Designing an antibody Fv against a Chitinophagaceae four-helix bundle

The target is a four-helix bundle protein from Chitinophagaceae, possibly one domain of a longer chain. The site is a largely helical surface, formed mostly by stretches near the two ends of the sequence.

Target sequence: MFLKLNHQKLDVYDASQRLVFECYKLCKSLPPEERFGMISQVRRAALSIHLNISEGASRKSQTERKRYYEIARGSIVELDASLDVANSLNYIRKEDISDLGKAIIRCFQILSGLMR

Starting Fv: VH: EVQLQESGPSLVKPSQTLSLTCSVTGDSITSSFWSWIRKFPGNKLEYMGYISFSGKTLYHPSLKSRISITRDTSKNQHYLQLSSVTTEDTATYYCANREDFYWGEGTLVTVSA VL: DIVLTQSPATLSVTPGDSVSLSCRASQSVDNMLHWYQQKSHESPRLLIKYADDLESGIPSRFSGSGSGTDFTLSINSVETEDFGMYFCQQNYDRLSTFGGGTKLEIK

Folding the sequences together gives this model.
């Protein structure tokens, strides 16, 4: 926001911001009893993705960048698994969160490529 | 199936504003980033800019004083305006989906007196 | 801006030859490098995304390799339909850029 660093110029920065936006939108459709359960976990995973991408992109060492990107990709897997549970509990339907699904797949593809 | 179609005048006079429409079918324009790209005579491609899912824009620095990319989400369209055109703006103009790499058919715009 | 330099500018071959096209970036773009084919009067067609990921529906004779600054598009056994222009594109930055192109033409 206030720092004008190279990571803010990157496409992956925007892609992960999009993912966070879609996750917070999804949480509005989860039941209130999940406030400190699934809602908390989804929000934490979403922010972890964006924050680790931002941290990784700021590192000069390729080895350190890949380490942060791996953490971010792991948080994407956690997020996707949480959505499977939400679907099984009938909180959501897969077809109603297609934009979130697209954002997940995109970030996963980008991160997987960056880590090679 | 996602389809992108450019439309607008094929002939524009110098100093006027070039205005183009990209009509998107098969996808929502709030679900992705949408680019404008032009191809000059001689096969040089220039990325002009995009409009994001949230309506934020990025413009090529050389165009920043003359370019505007806007959208109408109710019509599922986004628009390119390029003011104060010269003959050097003669090009084929494409709209594209930045994330999925779909391109429209392109439209040739000639700037001539 | 990230400059992409493609070489050679023109490549003359006979059908059946195998060829390699080069794209060099002025700074690292990691794997965020994509390859397109464009024939006369057509829109660019995506061949390879993210340096080496073959797009669905593209023949397996096309392949991509490289990362960082040096990228290669390979065509094994060129077919007559492969003649045309080839462009690389980076979107590592929000401001995307394209290479100058390589024309693949019949010898």
């Amino acid at each position: 926001m206030f720092l004008k660093l190279n990571h803010q110029k990157l496409d992956v920065y925007d892609a992960s911001q999009r993912l966070v936006f879609e996750c917070y939108k999804l949480c509005k459709s989860l039941p209130p009893e999940e406030r400190f359960g699934m809602i908390s976990q989804v929000r934490r995973a979403a922010l972890s993705i964006h924050l680790n991408i931002s941290e990784g992109a700021s590192r000069k060492s390729q080895t350190e960048r890949k380490r942060y990107y791996e953490i971010a990709r792991g948080s994407i897997v956690e997020l996707d698994a949480s959505l499977d549970v939400a679907n099984s509990l009938n909180y959501i339907r897969k077809e109603d969160i297609s934009d979130l699904g697209k954002a997940i797949i995109r970030c996963f593809q980008i991160l997987s490529g960056l880590m090679r | 199936e996602v389809q992108l179609q450019e439309s607008g005048p094929s002939l524009v006079k110098p100093s006027q504003t070039l205005s183009l429409t990209c009509s998107v079918t098969g996808d929502s324009i709030t679900s992705s980033f949408w680019s404008w790209i032009r191809k000059f005579p001689g096969n040089k491609l220039e990325y002009m800019g995009y409009i994001s899912f949230s309506g934020k824009t990025l413009y090529h620095p050389s165009l920043k004083s003359r370019i505007s990319i806007t959208r109408d989400t109710s019509k599922n369209q986004h628009y390119l305006q390029l003011s104060s055109v010269t003959t050097e703006d003669t090009a084929t103009y494409y709209c594209a989906n930045r994330e999925d790499f779909y391109w429209g058919e392109g439209t040739l715009v000639t700037v001539s007196a | 801006d990230i400059v992409l330099t493609q070489s050679p500018a023109t490549l003359s071959v006979t059908p059946g030859d195998s060829v390699s096209l080069s794209c060099r970036a002025s700074q690292s773009v990691d794997n965020m490098l994509h390859w397109y084919q464009q024939k006369s009067h057509e829109s660019p067609r995506l061949l390879i995304k993210y340096a080496d990921d073959l797009e669905s529906g593209i023949p397996s004779r096309f392949s991509g390799s490289g990362s960082g600054t040096d990228f290669t598009l390979s065509i094994n056994s060129v077919e007559t339909e492969d003649f045309g222009m080839y462009f690389c594109q980076q979107n590592y930055d929000r401001l995307s850029t394209f290479g100058g192109g390589t024309k693949l033409e019949i010898k």

All structures and outcomes here are computational predictions, not experimental findings. Numbering is sequential along each chain. Binder residues are marked VH or VL, and unmarked residues are the target's. Each mutant is made from, and compared with, the working design, meaning the best so far. Initially that is the starting Fv, which cannot be placed reliably on the target.

1. VH R98L, in CDR-H3, is predicted to be deleterious. A positive charge gives way to a hydrophobic side chain, but neither version docks convincingly, so contacts cannot explain the loss.

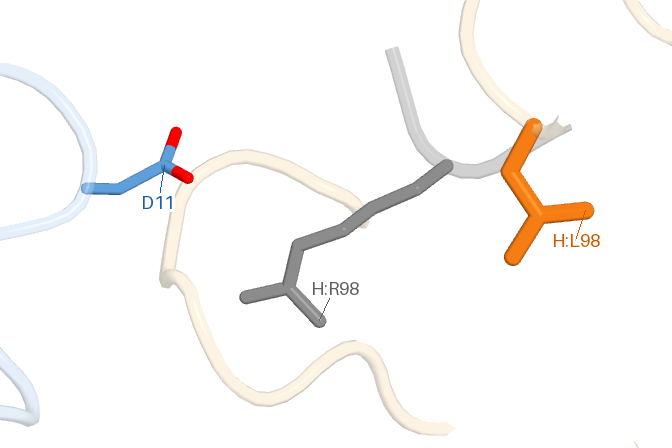
VH R98L near target Asp11, with the old side chain gray, the new one orange and the target blue. Throughout, dashed lines are the polar contacts of just the one model drawn; a bond that most other predictions lack is treated as absent in the text.

2. VH Y50G + VL D52L is predicted to be neutral and is not kept. In CDR-H2, VH Gly50 finds no consistent partner, while VL Leu52 in CDR-L2 only grazes Arg116.

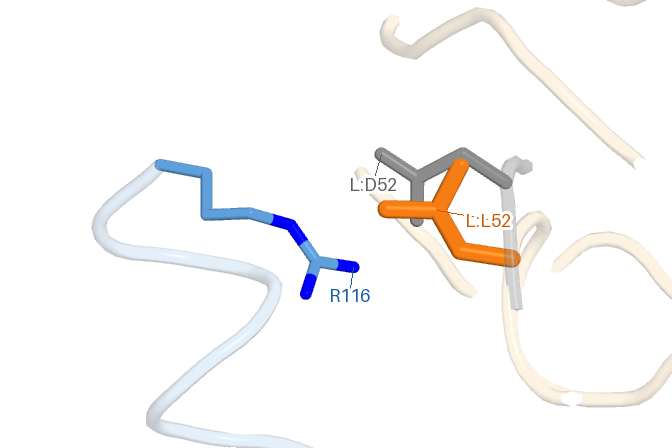
VL D52L beside target Arg116.

3. VH S32P + F53G is predicted to diminish binding. Proline restricts the CDR-H1 backbone and glycine strips a ring from CDR-H2, but with no dependable pose before or after, the cause stays open.

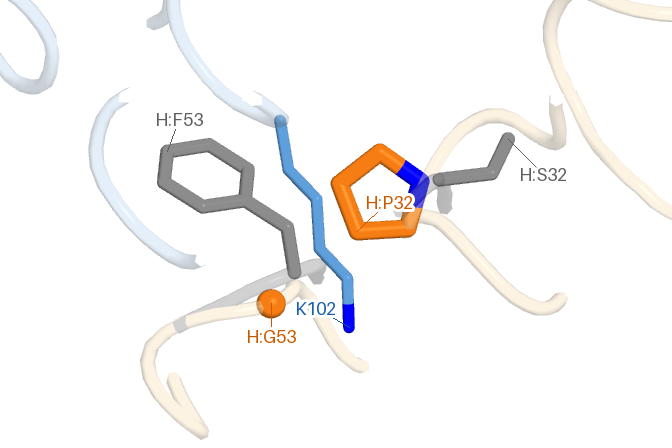
VH S32P + F53G near target Lys102, with the old binder overlaid on the new pose.

4. VH D100E is predicted to be beneficial and gives the new working design. The Fv now has a defined pose, with VH Glu100 in CDR-H3 lying against Lys102 and forming a salt bridge to it. The charge is unchanged, so the extra methylene probably supplies useful reach.

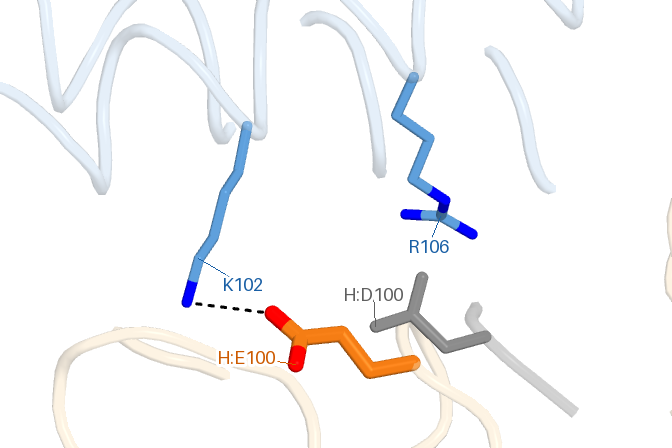
VH D100E with target Lys102 and Arg106.

5. Next door, VH E99Y is predicted to be strongly deleterious. VH Glu99 pairs with Arg18 and Arg106 and rests against the latter, whereas the tyrosine mutant has no reliable placement. Removing the acid plausibly leaves these arginines short of a countercharge in this background.

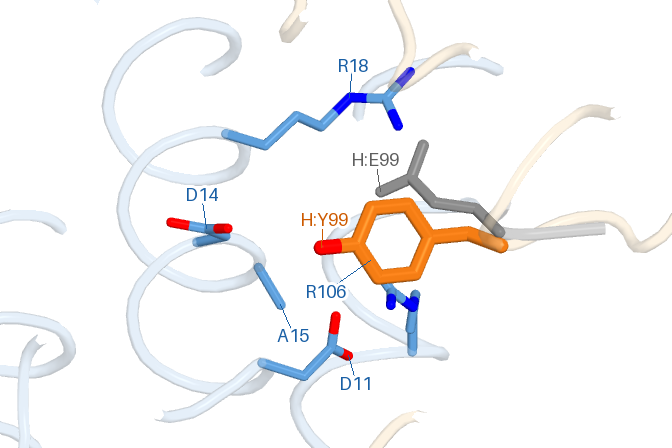
VH E99Y overlaid on the earlier pose, among target Asp11, Asp14, Ala15, Arg18 and Arg106.

6. VH S31W + VL D53T is predicted to diminish binding sharply. Beforehand, VH Ser31 in CDR-H1 hydrogen-bonds to Arg18 through its backbone, and VL Asp53 in CDR-L2 just brushes Gln109. Afterwards the docking is uncertain. Crowding by tryptophan is plausible, though neither edit is tested alone.

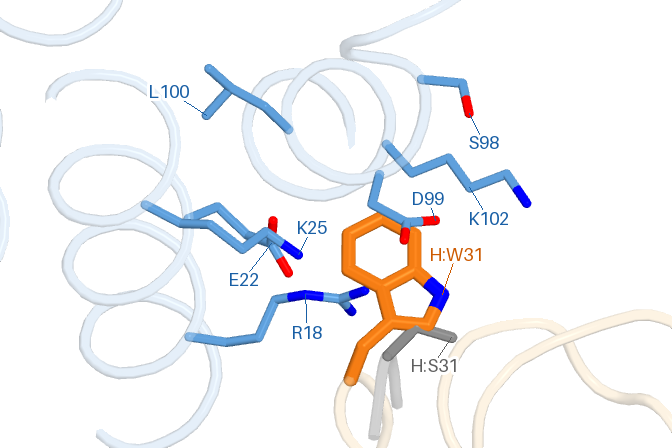
VH S31W overlaid on the earlier pose, near target Arg18, Glu22, Asp99 and Lys102.

7. VL D30E + D93E is predicted to boost binding, and both edits carry forward. VL position 30 in CDR-L1 still leans on Leu114, and VL position 93 in CDR-L3 still skims Lys9, Leu10 and Asp11. These unchanged contacts do not explain the gain.

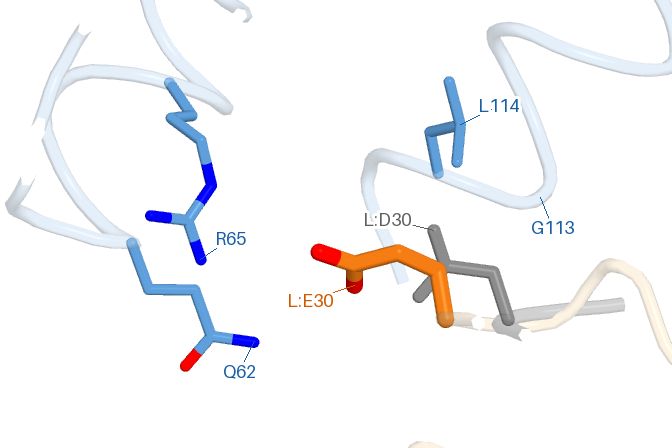
VL D30E with target Gln62, Arg65, Gly113 and Leu114.

8. The framework edit VL K49E is predicted to be deleterious. Lysine and glutamate alike scarcely reach Gln109. Contacts do appear elsewhere, including a salt bridge from VL Asp53 to Arg116, so the interface offers no clear reason why this charge reversal costs anything.

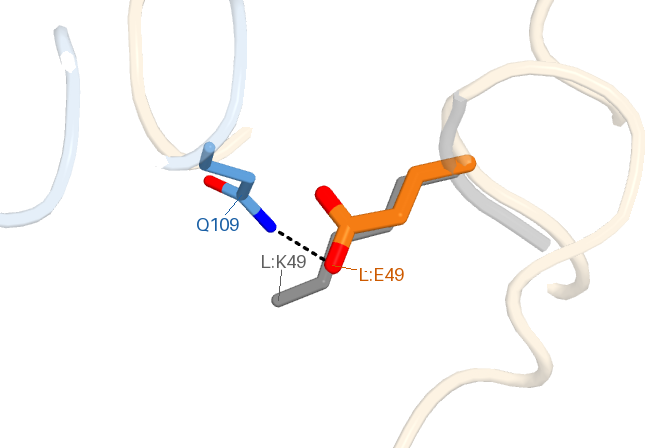
VL K49E beside target Gln109.

9. In CDR-L3, VL Y92W + R94I is predicted to be highly deleterious. VL Tyr92 sits on Leu10 and shares a main-chain hydrogen bond with Asp11. VL Arg94 bonds to the backbones of Gln8 and Lys9 and forms a salt bridge with Asp14. The mutant loses its defined pose. Isoleucine cannot replace arginine's polar side-chain contacts and tryptophan may fit poorly, so either could be responsible.

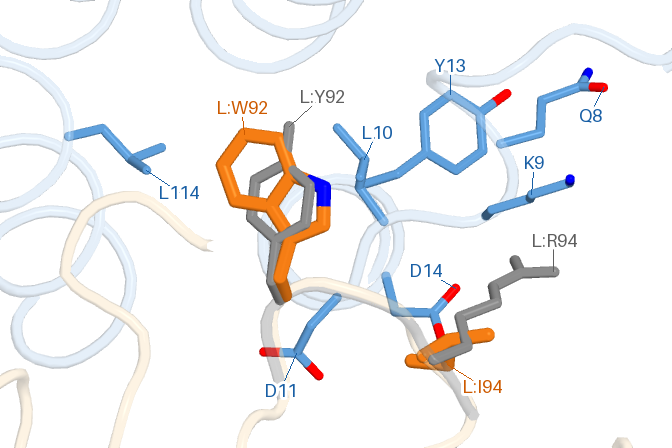
VL Y92W + R94I overlaid on the earlier pose, with target Gln8, Lys9, Leu10, Asp11 and Asp14.

10. VH F33L + R98T is predicted to diminish binding greatly. In the working design, VH Phe33 of CDR-H1 lies against Asp14 and Arg18, and VH Arg98 pairs with Asp11. No trustworthy pose survives the edits. Losing the ring and salt bridge presumably outweighs any relief from removing a positive charge near Arg106.

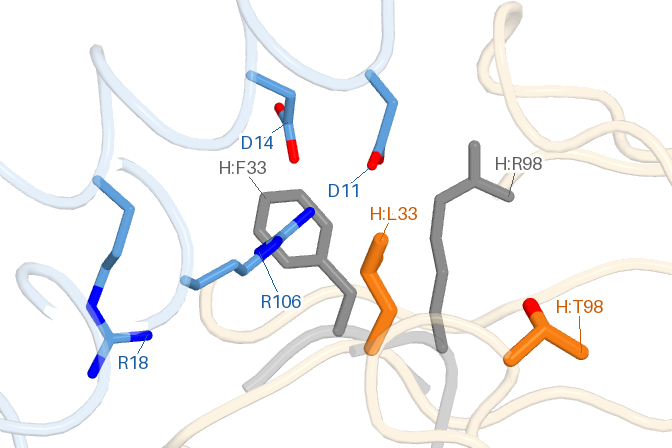
VH F33L + R98T with target Asp11, Asp14, Arg18 and Arg106.

11. On its own, VL Y92D is predicted to be severely deleterious. The ring covering Leu10 is gone and the Fv no longer docks convincingly. Aspartate could in principle keep the main-chain bond to Asp11, which suggests that tyrosine's fit against the leucine matters, or that another acid is unwelcome here.

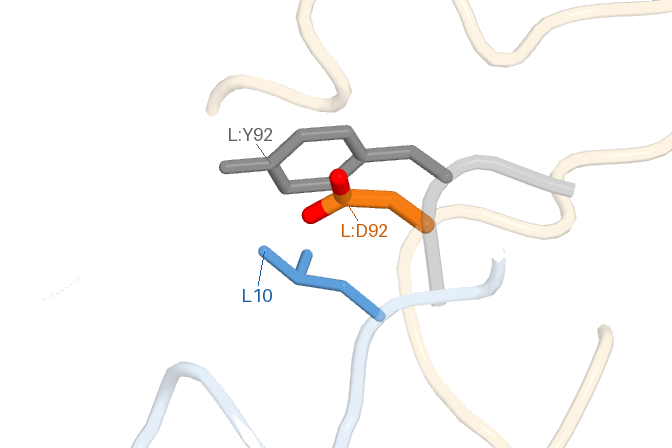
VL Y92D beside target Leu10.

12. VH E99Y + VL Y50E is predicted to be beneficial, and the pair enters the working design. VH Tyr99 gives up the glutamate's salt bridges but nestles among Asp11, Ala15, Arg18, Arg106 and Ile110, hydrogen-bonding to Asp11 and the backbones of Asp11 and Ala15. VL position 50 in CDR-L2 trades packing against Gln109 and Ile110 for a salt bridge to Arg106, and VH Glu100 picks up Arg18. The same tyrosine fares badly in mutant 5. Here it probably works because the arginines have new acidic partners, although the background also includes mutant 7's edits.

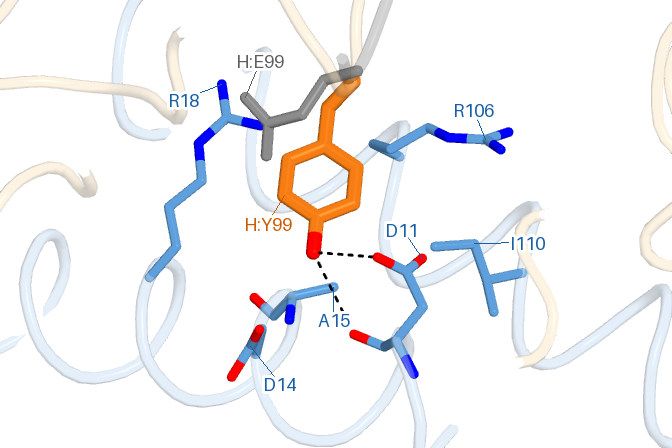
VH E99Y among target Asp11, Asp14, Ala15, Arg18, Arg106 and Ile110.

13. VL M32I, in CDR-L1, is predicted to boost binding and is retained. Methionine contacts Ile110, Gly113 and Leu114. Isoleucine keeps Gly113 and Leu114, while the VL Glu50 backbone gains a hydrogen bond to Arg116. A stiffer, branched side chain may settle more readily on this nonpolar patch.

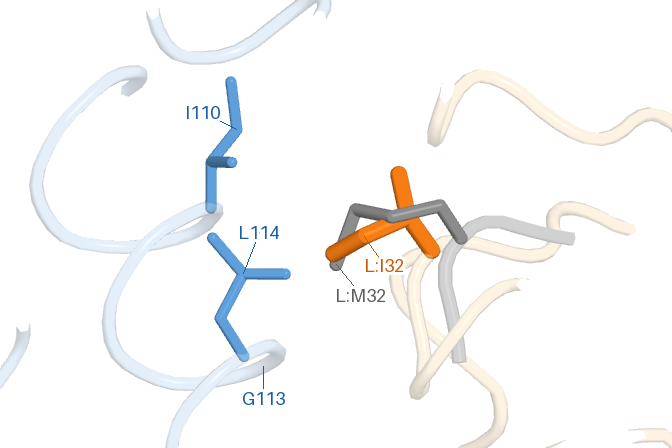
VL M32I with target Ile110, Gly113 and Leu114.

14. The reversion VH E100D is predicted to diminish binding markedly. Aspartate preserves the salt bridge to Arg18 but no longer lies against Lys102. As in mutant 4, length seems to matter as well as charge.

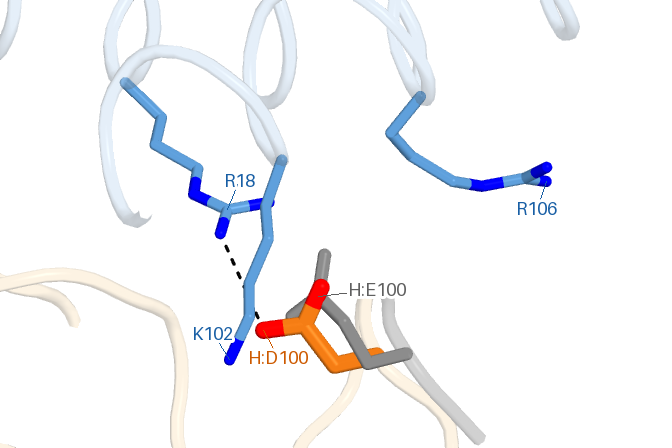
VH E100D with target Arg18, Lys102 and Arg106.

15. VH Y50H + VL N31G is predicted to be beneficial and becomes the working design. VH Tyr50's hydrogen bond to Asp14 disappears, and histidine makes no lasting contact. Where VL Asn31 rests on Gly113, glycine forms a main-chain hydrogen bond, perhaps by allowing a closer approach. VH Ser31 also exchanges its bond to Arg18 for one to Glu22. Neither edit can be credited separately.

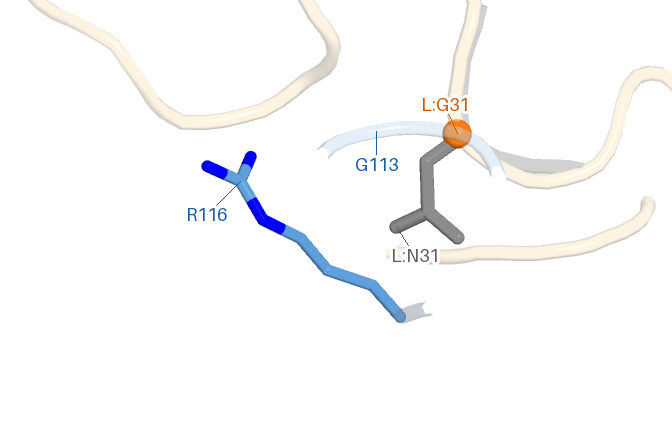
VL N31G with target Gly113 and Arg116.

16. VH F33L + VL N91L is predicted to be deleterious. Packing against Asp14 dwindles to a glancing contact with VH Leu33. In CDR-L3, VL Leu91 stays marginal to Asp11, like the asparagine, and also grazes Arg106. VH Tyr99 loses Ile110 and its bond to the Asp11 backbone, suggesting that the pair unsettles the centre of the interface.

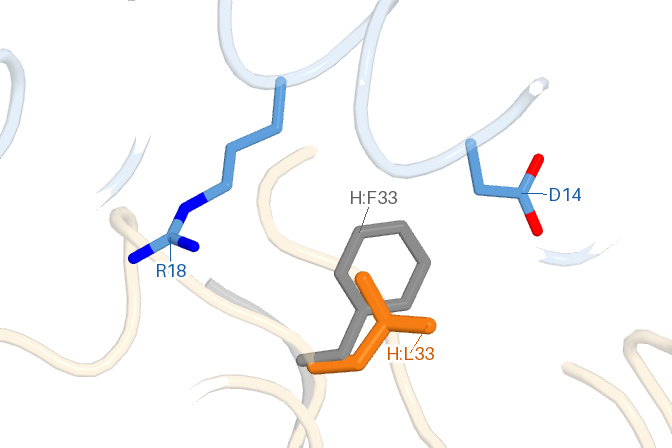
VH F33L with target Asp14 and Arg18.

17. VH F53W + VL E50Q is predicted to diminish binding substantially. VH Phe53 spans Gln17, Arg18 and Phe21, whereas tryptophan lets go of Gln17. Neutral VL Gln50 forfeits the Arg106 salt bridge and has only faint contact with Gln109 and Gly113. VH Ser31 and VH Glu100 engage Arg106 instead, apparently without compensating, and the serine leaves Glu22 and Asp99.

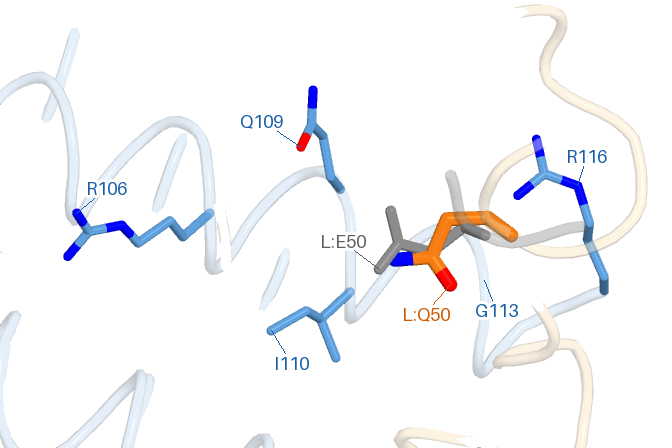
VL E50Q with target Arg106, Gln109, Ile110, Gly113 and Arg116.

18. VL E50S + R94T is predicted to be deleterious. VL Ser50 hardly reaches Arg106. VL Thr94 holds on to Lys9 and adds packing against Leu10, but loses Gln8 and Asp14. The missing salt bridges to Arg106 and Asp14 are the likeliest cost, in unknown shares.

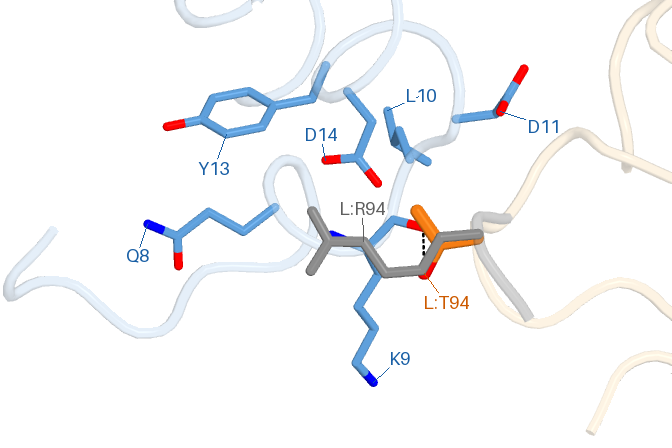
VL R94T with target Gln8, Lys9, Leu10 and Asp14.

The best design overall is mutant 15, which has a confidently modelled interface and is predicted to bind far better than the start. It carries VH Y50H + E99Y + D100E and VL D30E + N31G + M32I + Y50E + D93E.

Final Fv: VH: EVQLQESGPSLVKPSQTLSLTCSVTGDSITSSFWSWIRKFPGNKLEYMGHISFSGKTLYHPSLKSRISITRDTSKNQHYLQLSSVTTEDTATYYCANRYEFYWGEGTLVTVSA VL: DIVLTQSPATLSVTPGDSVSLSCRASQSVEGILHWYQQKSHESPRLLIKEADDLESGIPSRFSGSGSGTDFTLSINSVETEDFGMYFCQQNYERLSTFGGGTKLEIK

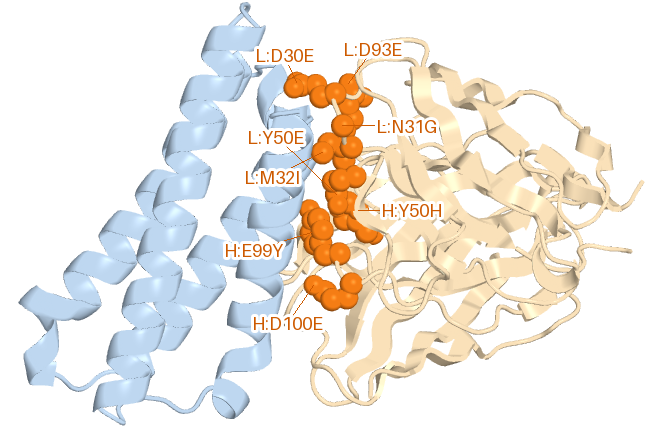
The final complex, with the target pale blue, the binder pale orange and side chains that differ from the start as orange spheres.

The predictions favor a binder that answers this target's charges. The basic residues call for glutamates, with VH Glu100 reaching Arg18 and Lys102, and VL Glu50 meeting Arg106. The acidic ones call for arginines, VH Arg98 for Asp11 and VL Arg94 for Asp14. In the final model, VH Asp27, VL Glu30 and VL Asp52 also pair with Lys102, Arg65 and Arg116, respectively.

For packing, the predictions favor keeping VH Phe33, VH Phe53 and VL Tyr92, and adding VH Tyr99 when other acids serve Arg18 and Arg106. Around Gly113 and Leu114 they prefer branched VL Ile32 and, less certainly, VL Gly31. They argue against shortening VH Glu100, placing an acid at VL position 49 or 92, or removing a salt bridge without replacing it. Every mutant that introduces tryptophan also fares much worse, though each includes another edit.